# Nanobody substitutions at a HypC-family chaperone surface

A phenylalanine on a target helix, contacted by several nanobody side chains, is the most distinctive residue of this site. The target is a HypC/HybG/HupF family hydrogenase formation chaperone from a Chloroflexota bacterium. All structures and binding outcomes here are computed, and none is measured.

Target sequence: MCRAEPREVLQLDDGRAQVLYDGEPRWVAANGMPALVPGDYVVVYAGEAIELMDRDEAEDILRFNAQLEQMLEEAST

Starting nanobody: QVQLVESGGGLVQAGGSLRLSCAASGYSLSSLTVGWFRQAPGKEREGVAAMIAIDGTPLYADSVKGRFTISRDKGKNTVYLQMDSLKPEDTATYYCAALIGVGPYSYKVQWGQGTQVTVSS

The two are predicted to dock like this:
């Protein structure tokens, strides 16, 4: 089962959403999610926004992953 | 539904040891990334140790390397943090957390309620 990191919506354009993807803006399809607004968090799979995430839950995941990435970097030599 | 319960905290003198346990109900920990975090008063919660889901690789913050050991017992659905050579700066509330799948493409962080560790000098 694939799991995706939450992506913040930056702007919308006619069935597409621009999201932050690893710190870079990237356009993904969003036709199935017409109510998105900037500041929402979404799950992106195969170039498409597929699920709206609760903001607190999304931010919790991002913090959790950042702490793991820091420990991974400290383990790498 | 999914619950994580920490135990094993307490008061210990510097140089002493404690073993924390994180027991899960409602979901198996054996296939999950599980981490230990701590928060001292007035500070942000920080990562201490983690066990990566795929191969069980242990990870540690630099501040605890060589002193703390994370492990798990699949039969008891429990993750442990063995804390040796404890220092007063290790004083904090310790939390376990796991990344739990809640749908085909989504997940959340499940936190425990925390256990207090106090290291006196």
């Amino acid at each position: 089962m694939c799991r995706a990191e939450p992506r913040e919506v930056l702007q919308l354009d006619d069935g597409r959403a621009q999201v932050l993807y690893d710190g870079e803006p990237r356009w993904v399809a969003a036709n199935g999610m017409p109510a998105l607004v900037p500041g929402d968090y979404v799950v992106v799979y195969a170039g498409e926004a597929i699920e709206l995430m609760d903001r607190d839950e999304a931010e919790d995941i991002l913090r959790f992953n950042a702490q793991l990435e820091q420990m991974l970097e400290e383990a790498s030599t | 539904q999914v619950q994580l319960v920490e135990s094993g905290g307490g008061l210990v003198q510097a140089g002493g040891s404690l073993r924390l346990s994180c027991a899960a109900s409602g979901y198996s920990l054996s296939s999950l990334t599980v981490g230990w975090f701590r928060q001292a008063p007035g500070k942000e919660r920080e990562g201490v140790a983690a066990m990566i889901a795929i191969d069980g690789t242990p990870l540690y913050a630099d501040s605890v390397k060589g002193r703390f050991t994370i492990s798990r017992d699949k039969g008891k659905n429990t993750v442990y943090l063995q804390m040796d050579s404890l220092k007063p700066e290790d004083t904090a509330t310790y939390y376990c957390a796991a990344l739990i799948g809640v749908g085909p493409y989504s997940y959340k962080v499940q936190w425990g309620q925390g256990t207090q560790v106090t290291v006196s000098s």

Numbering is sequential along each chain, not by an antibody scheme. Substitutions are always in the nanobody, and each mutant is made from and compared with the best design so far.

## CDR3 across the helix and strands

The first mutant is A97N + P104L + Y105W + Y107I. A97 packs on that phenylalanine, target F64, while Y105 meets target Y45 and I50, and Y107 meets target R3, A4, E5 and I61. The predicted effect is strongly negative. No reliable pose emerges, and the cause cannot be assigned to one substitution.

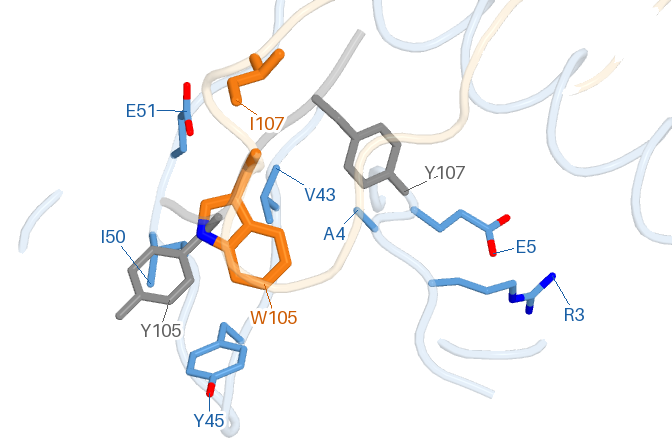
Y105W and Y107I near target A4, Y45 and I50, with old side chains gray, new ones orange and target residues blue. Dashes in these pictures mark polar contacts in a single prediction; some don't hold up in repeat predictions, and the text doesn't count them.

In I52L + I100L + G101E + S106T, only S106 has a steady contact beforehand, a hydrogen bond to target E51. The set is predicted to be neutral. T106 keeps that bond, as its hydroxyl allows, and the other new residues add almost nothing.

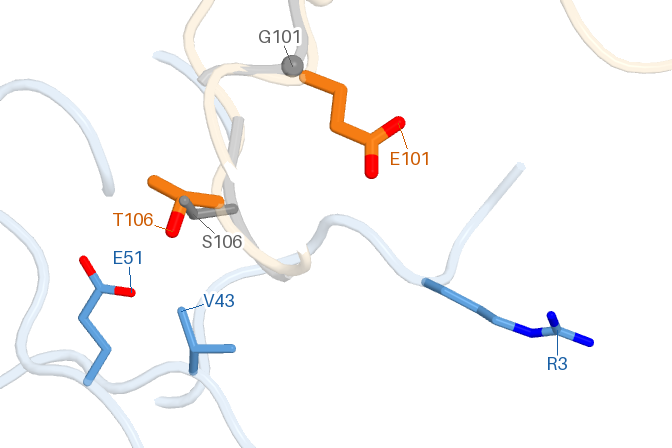
S106T and G101E with target R3, V43 and E51.

Y105G + S106T + Y107F alters the two packing tyrosines and the serine between them. This is a much poorer predicted binder, with no dependable pose. Losing the ring that covers target Y45 and I50 may contribute.

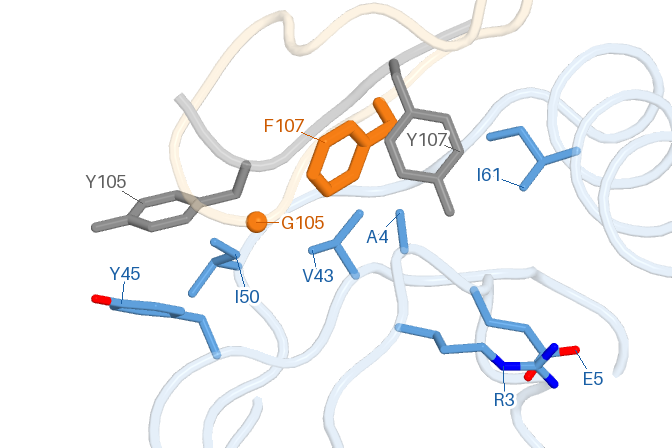
Y107F and Y105G with target A4, Y45, I50 and I61.

A97I + L99F + P104L + S106N enlarges two residues on target F64, one of which, L99, also touches target I61. It is predicted to be severely damaging. The binder cannot be placed with confidence, possibly because of crowding against the helix.

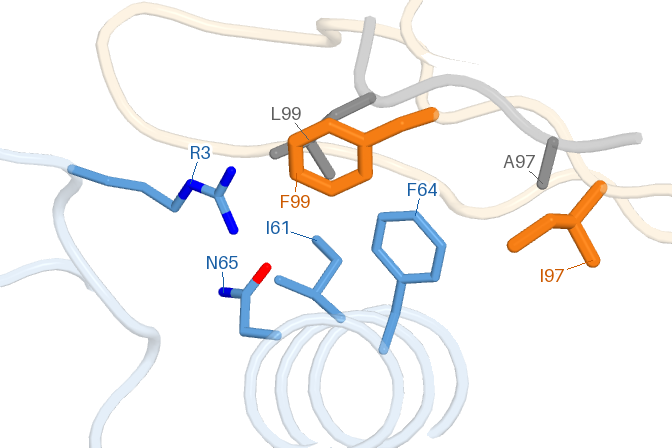
L99F and A97I with target I61 and F64.

A97F + V109N also addresses target F64, which V109 contacts along with target D60 and I61. Again the predicted effect is strongly negative and the pose uncertain. Either the bulky ring or the loss of a nonpolar valine could be responsible.

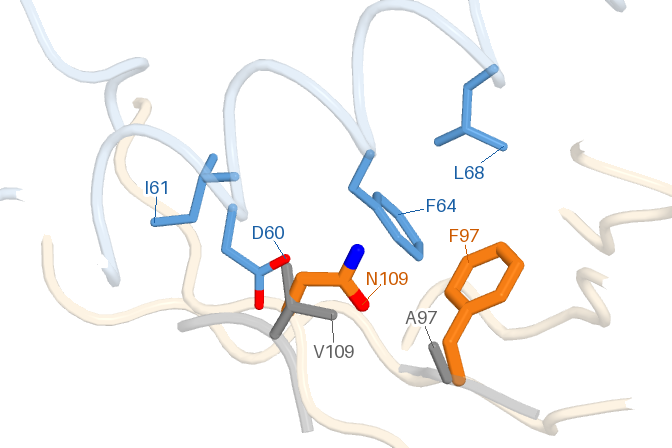
V109N and A97F, overlaid on the earlier pose, with target D60, I61 and F64.

A50Y + A97T + G101A + Y107F includes CDR2's A50, which only grazes target L68 and M71, alongside the F64 and A4 partners 97 and 107. It is predicted to be tolerated, without a gain. Y50 packs broadly along the helix and hydrogen-bonds to its backbone, and T97 stays on F64. However, F107 retains only A4, and framework hydrogen bonds to target E74 disappear, so gains and losses may cancel.

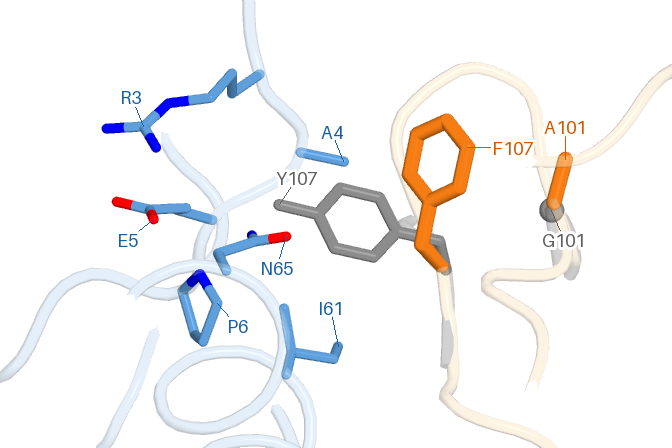
Y107F and G101A with target R3, A4, E5 and I61.

Y27W + A97Q changes a CDR1 residue without steady contacts and the alanine on target F64. The pair is predicted to be deleterious. Q97 still meets F64, but binder W111 loses its hydrogen bond to target D60, and binder R45 approaches the like-charged target R63. The longer glutamine may shift the fit.

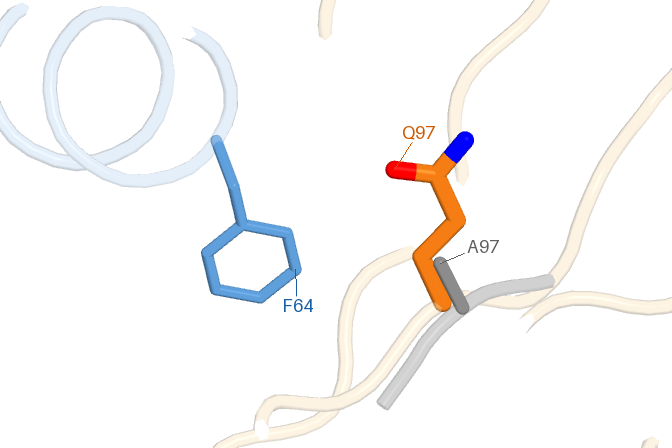
A97Q with target F64.

Y27W + A50P + Y105N replaces the same CDR1 tyrosine, the alanine near target L68 and M71, and the ring on target Y45 and I50. Predicted binding falls sharply, leaving no credible pose. Proline could distort the binder's strand, and asparagine is a poor match for a nonpolar patch.

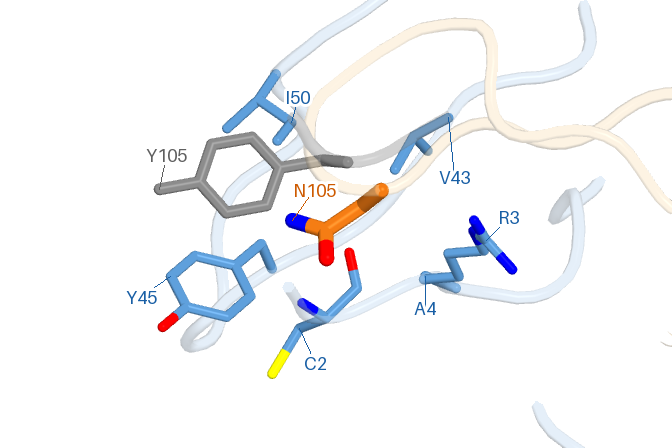
Y105N, overlaid on the earlier pose, with target V43, Y45 and I50.

## The target's N-terminus and E51

S106Y + Y107R replaces the serine bonded to target E51 and the tyrosine lying on target R3, A4 and I61. The predicted effect is positive, and this becomes the best design so far. Y106 packs on the target's N-terminal residues and I61, with hydrogen bonds to the N-terminal backbone, while R107 forms a salt bridge with E51. The two positions seem to trade roles, and binder G103 and P104 also gain backbone hydrogen bonds to target R3 and A4.

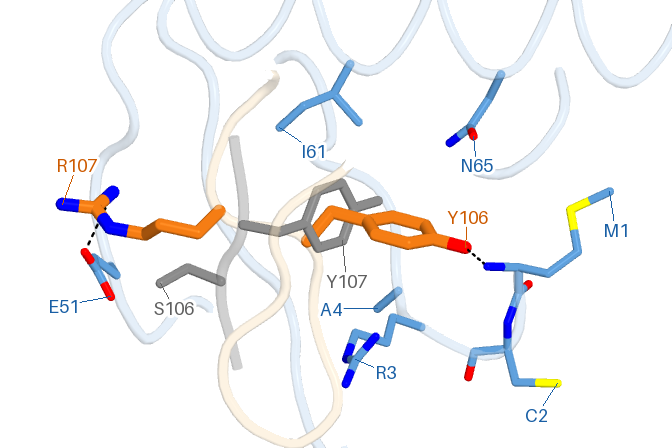
S106Y and Y107R with target M1, R3, A4, E51 and I61.

In S31T + G101Q, S31 has no steady partner and G101 only brushes target R3. The result is a poorer predicted binder. Neither new residue engages the target, and the bonds from binder G103 and P104 vanish, suggesting that the loop shifts.

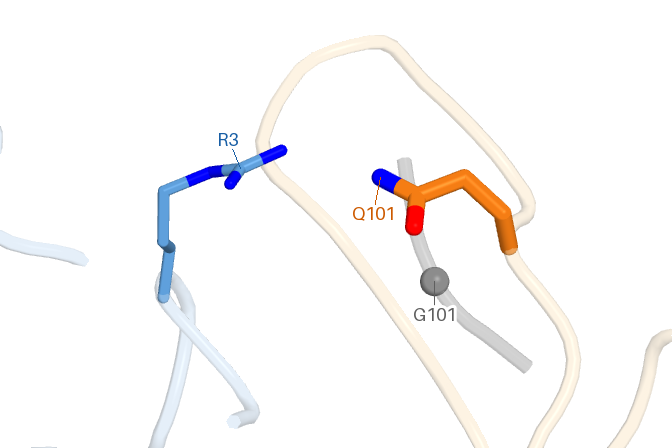
G101Q with target R3.

I54V + Y105S + R107I changes residues touching, respectively, target C2, the target's A4, V43 and I50, and target E51. It is predicted to be highly deleterious. V54 loses contact, S105 hydrogen-bonds to E51, and I107 moves onto A4 and I61. These contacts apparently do not make up for the lost ring packing and salt bridge.

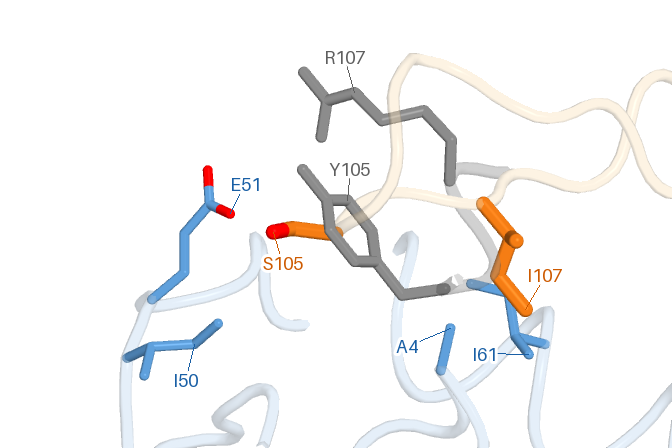
Y105S and R107I with target A4, I50, E51 and I61, the old binder overlaid on the new pose.

## The helical face and the CDR3 tip

L59M + A97E + L99Y + R107S affects L59 on target M71 and L72, two partners of target F64, and the salt bridge to target E51. The predicted effect is strongly negative, with no trustworthy pose. A charge beside F64 is one plausible cost among several.

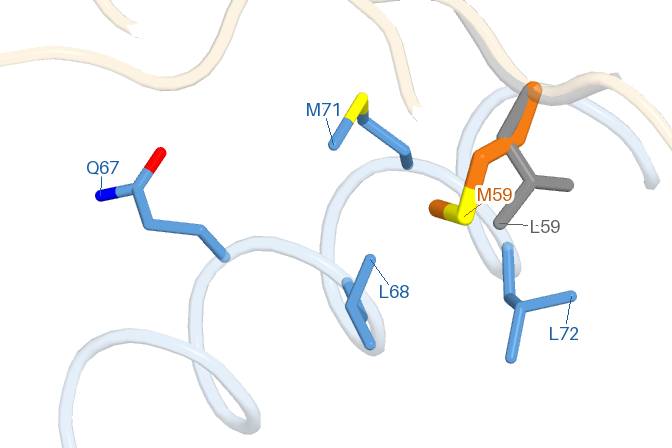
L59M, overlaid on the earlier pose, with target L68, M71 and L72.

G35L + A50L + I52W + R107K enlarges three residues with little or no contact, G35 being near target F64 and A50 near target L68 and M71, and alters the E51 partner. This mutant is predicted to bind far more poorly and yields no settled pose. Since lysine keeps the charge, the added bulk is a reasonable suspect.

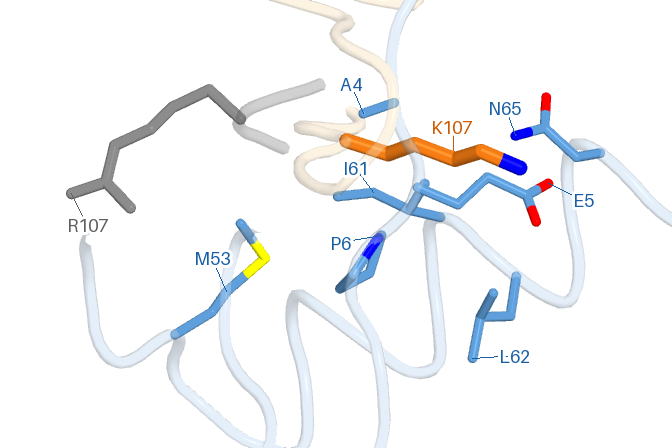
R107K, overlaid on the earlier pose, with target A4, E5, M53 and I61.

Before I52R + L99I + P104I + Y105V, I52 has no steady partner, L99 lies on target I61 and F64, P104 meets target A4 and Y45, and Y105 covers target A4, V43 and I50. The combination is predicted to be neutral. R52 reaches target L72, I99 keeps F64, I104 preserves the proline's contacts, and V105 packs on V43. A smaller nonpolar residue thus seems workable at 105.

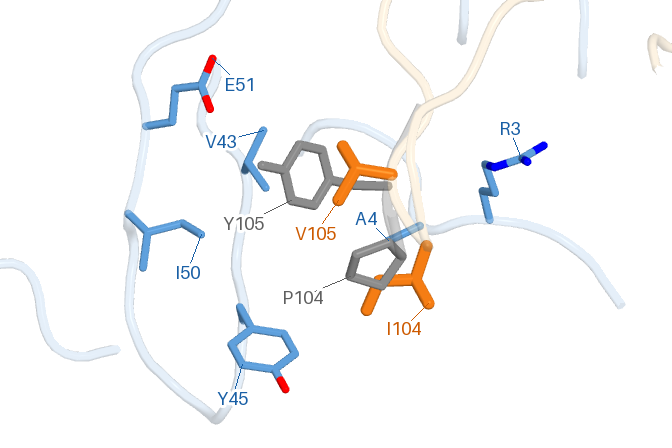
Y105V and P104I with target A4, V43, Y45 and I50.

T33F + P104V + Y106L replaces T33 on target F64 and L68, together with two residues bonded to the backbone of target A4. It is predicted to be very damaging, and no reliable pose is found. Phenylalanine may crowd the helix, while leucine lacks the ring and hydroxyl of Y106.

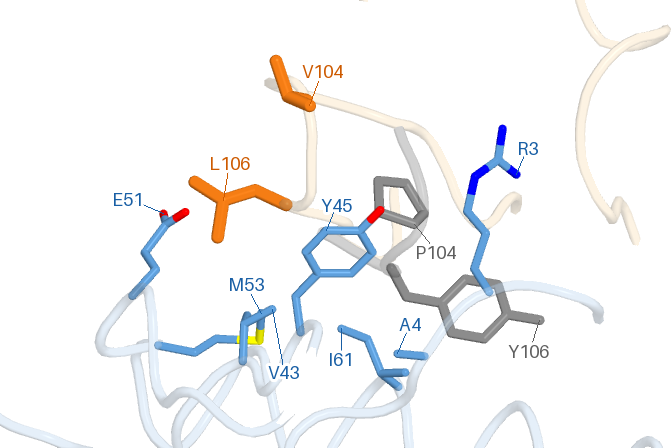
Y106L and P104V, overlaid on the earlier pose, with target R3, A4, Y45 and I61.

T33N + I52L + Y105F revisits the threonine on target F64 and L68, the unengaged I52, and the tyrosine on target A4, V43 and I50. The set is predicted to be beneficial and is carried forward. N33 keeps both contacts, L52 reaches L68, binder A50 packs on target M71, and F105 lies on target A4, V43 and Y45. Better nonpolar packing is a likely reason, though no substitution is isolated.

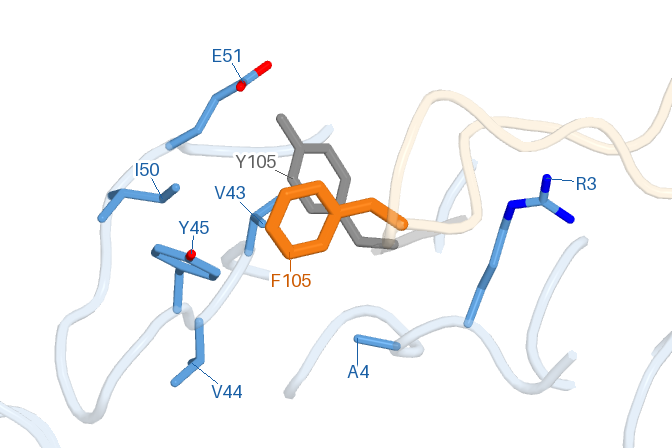
Y105F with target A4, V43, Y45 and I50.

L52I + P104V reverts the leucine on target L68 and replaces the proline whose backbone bonds to target A4. The predicted effect is negative. V104 retains the bond, but I52 hardly reaches L68, so reduced packing or the loss of proline's rigidity may matter.

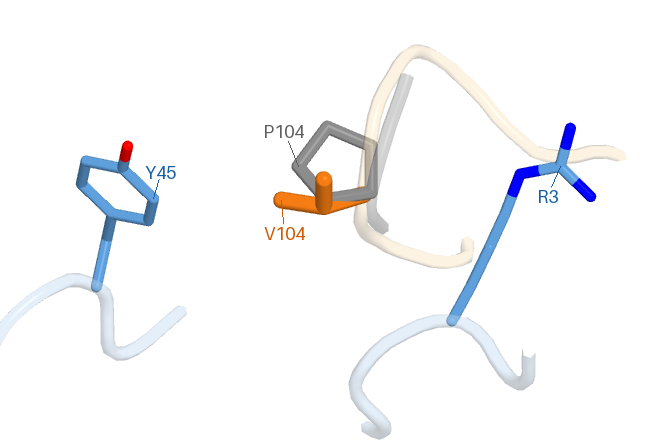
P104V with target R3 and Y45.

G103A + Y106F alters the glycine bonded to target R3 and the tyrosine spanning target R3, A4, E5 and I61. This is also a poorer predicted binder. A103 loses the bond, F106 retains only A4, and the backbone bond from binder P104 goes too. The loop may depend on glycine's flexibility, the tyrosine hydroxyl, or both.

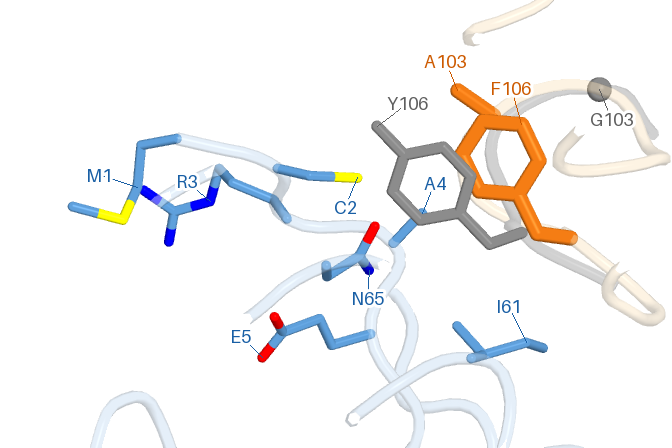
Y106F and G103A with target R3, A4, E5 and I61.

S31T + L32A + G101Q + V102T changes two CDR1 residues without steady contacts and two CDR3 residues that skim target R3. It is predicted to be advantageous and is kept. None of the new residues holds a steady contact. Binder A50 trades target M71 for L68, F105 gains target I50, and Y106 gains target E51, while the G103 and P104 backbone bonds are lost. Loop rearrangement may help, but the contacts do not explain why this set improves when S31T + G101Q alone did not in the earlier background.

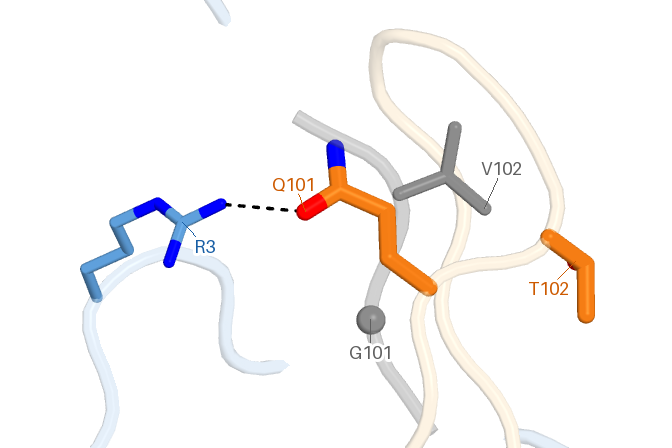
G101Q and V102T with target R3.

## The whole interface

That mutant is the best design overall, carrying S31T + L32A + T33N + I52L + G101Q + V102T + Y105F + S106Y + Y107R. It is a far better predicted binder than the start, with a moderately confident interface.

Final nanobody: QVQLVESGGGLVQAGGSLRLSCAASGYSLSTANVGWFRQAPGKEREGVAAMLAIDGTPLYADSVKGRFTISRDKGKNTVYLQMDSLKPEDTATYYCAALIQTGPFYRKVQWGQGTQVTVSS

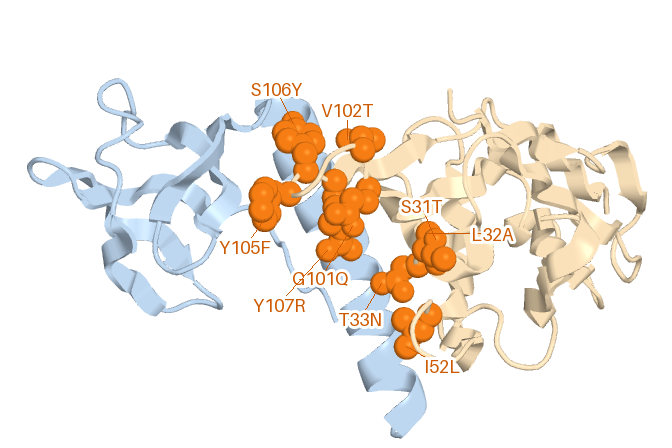
The final complex, with the target pale blue, the binder pale orange and side chains that differ from the start as orange spheres.

The predictions favor close, mostly nonpolar cover of the target helix. Binder N33, F37, A97, L99 and V109 surround target F64, while binder A50 and L59 extend the packing to target L68, M71 and L72. Framework hydrogen bonds flank this core, from binder W111 to target D60, binder G47 to target Q67, and binder D62 and K65 to target E74.

In CDR3, the predictions favor a nonpolar side chain at 105, finally phenylalanine on target Y45 and I50, and tyrosine at 106. In the final model Y106 packs on target E51 and M53 and hydrogen-bonds to target E57 and the D54 backbone. Binder K108 now supplies a salt bridge to E57. R107 arrived with a predicted gain, but its bridge to E51 does not persist.

The patterns to avoid are anything larger than threonine at 97, glycine or small polar residues at 105, and replacement of Y106. Each appears only in poorer predicted binders, though always alongside other substitutions.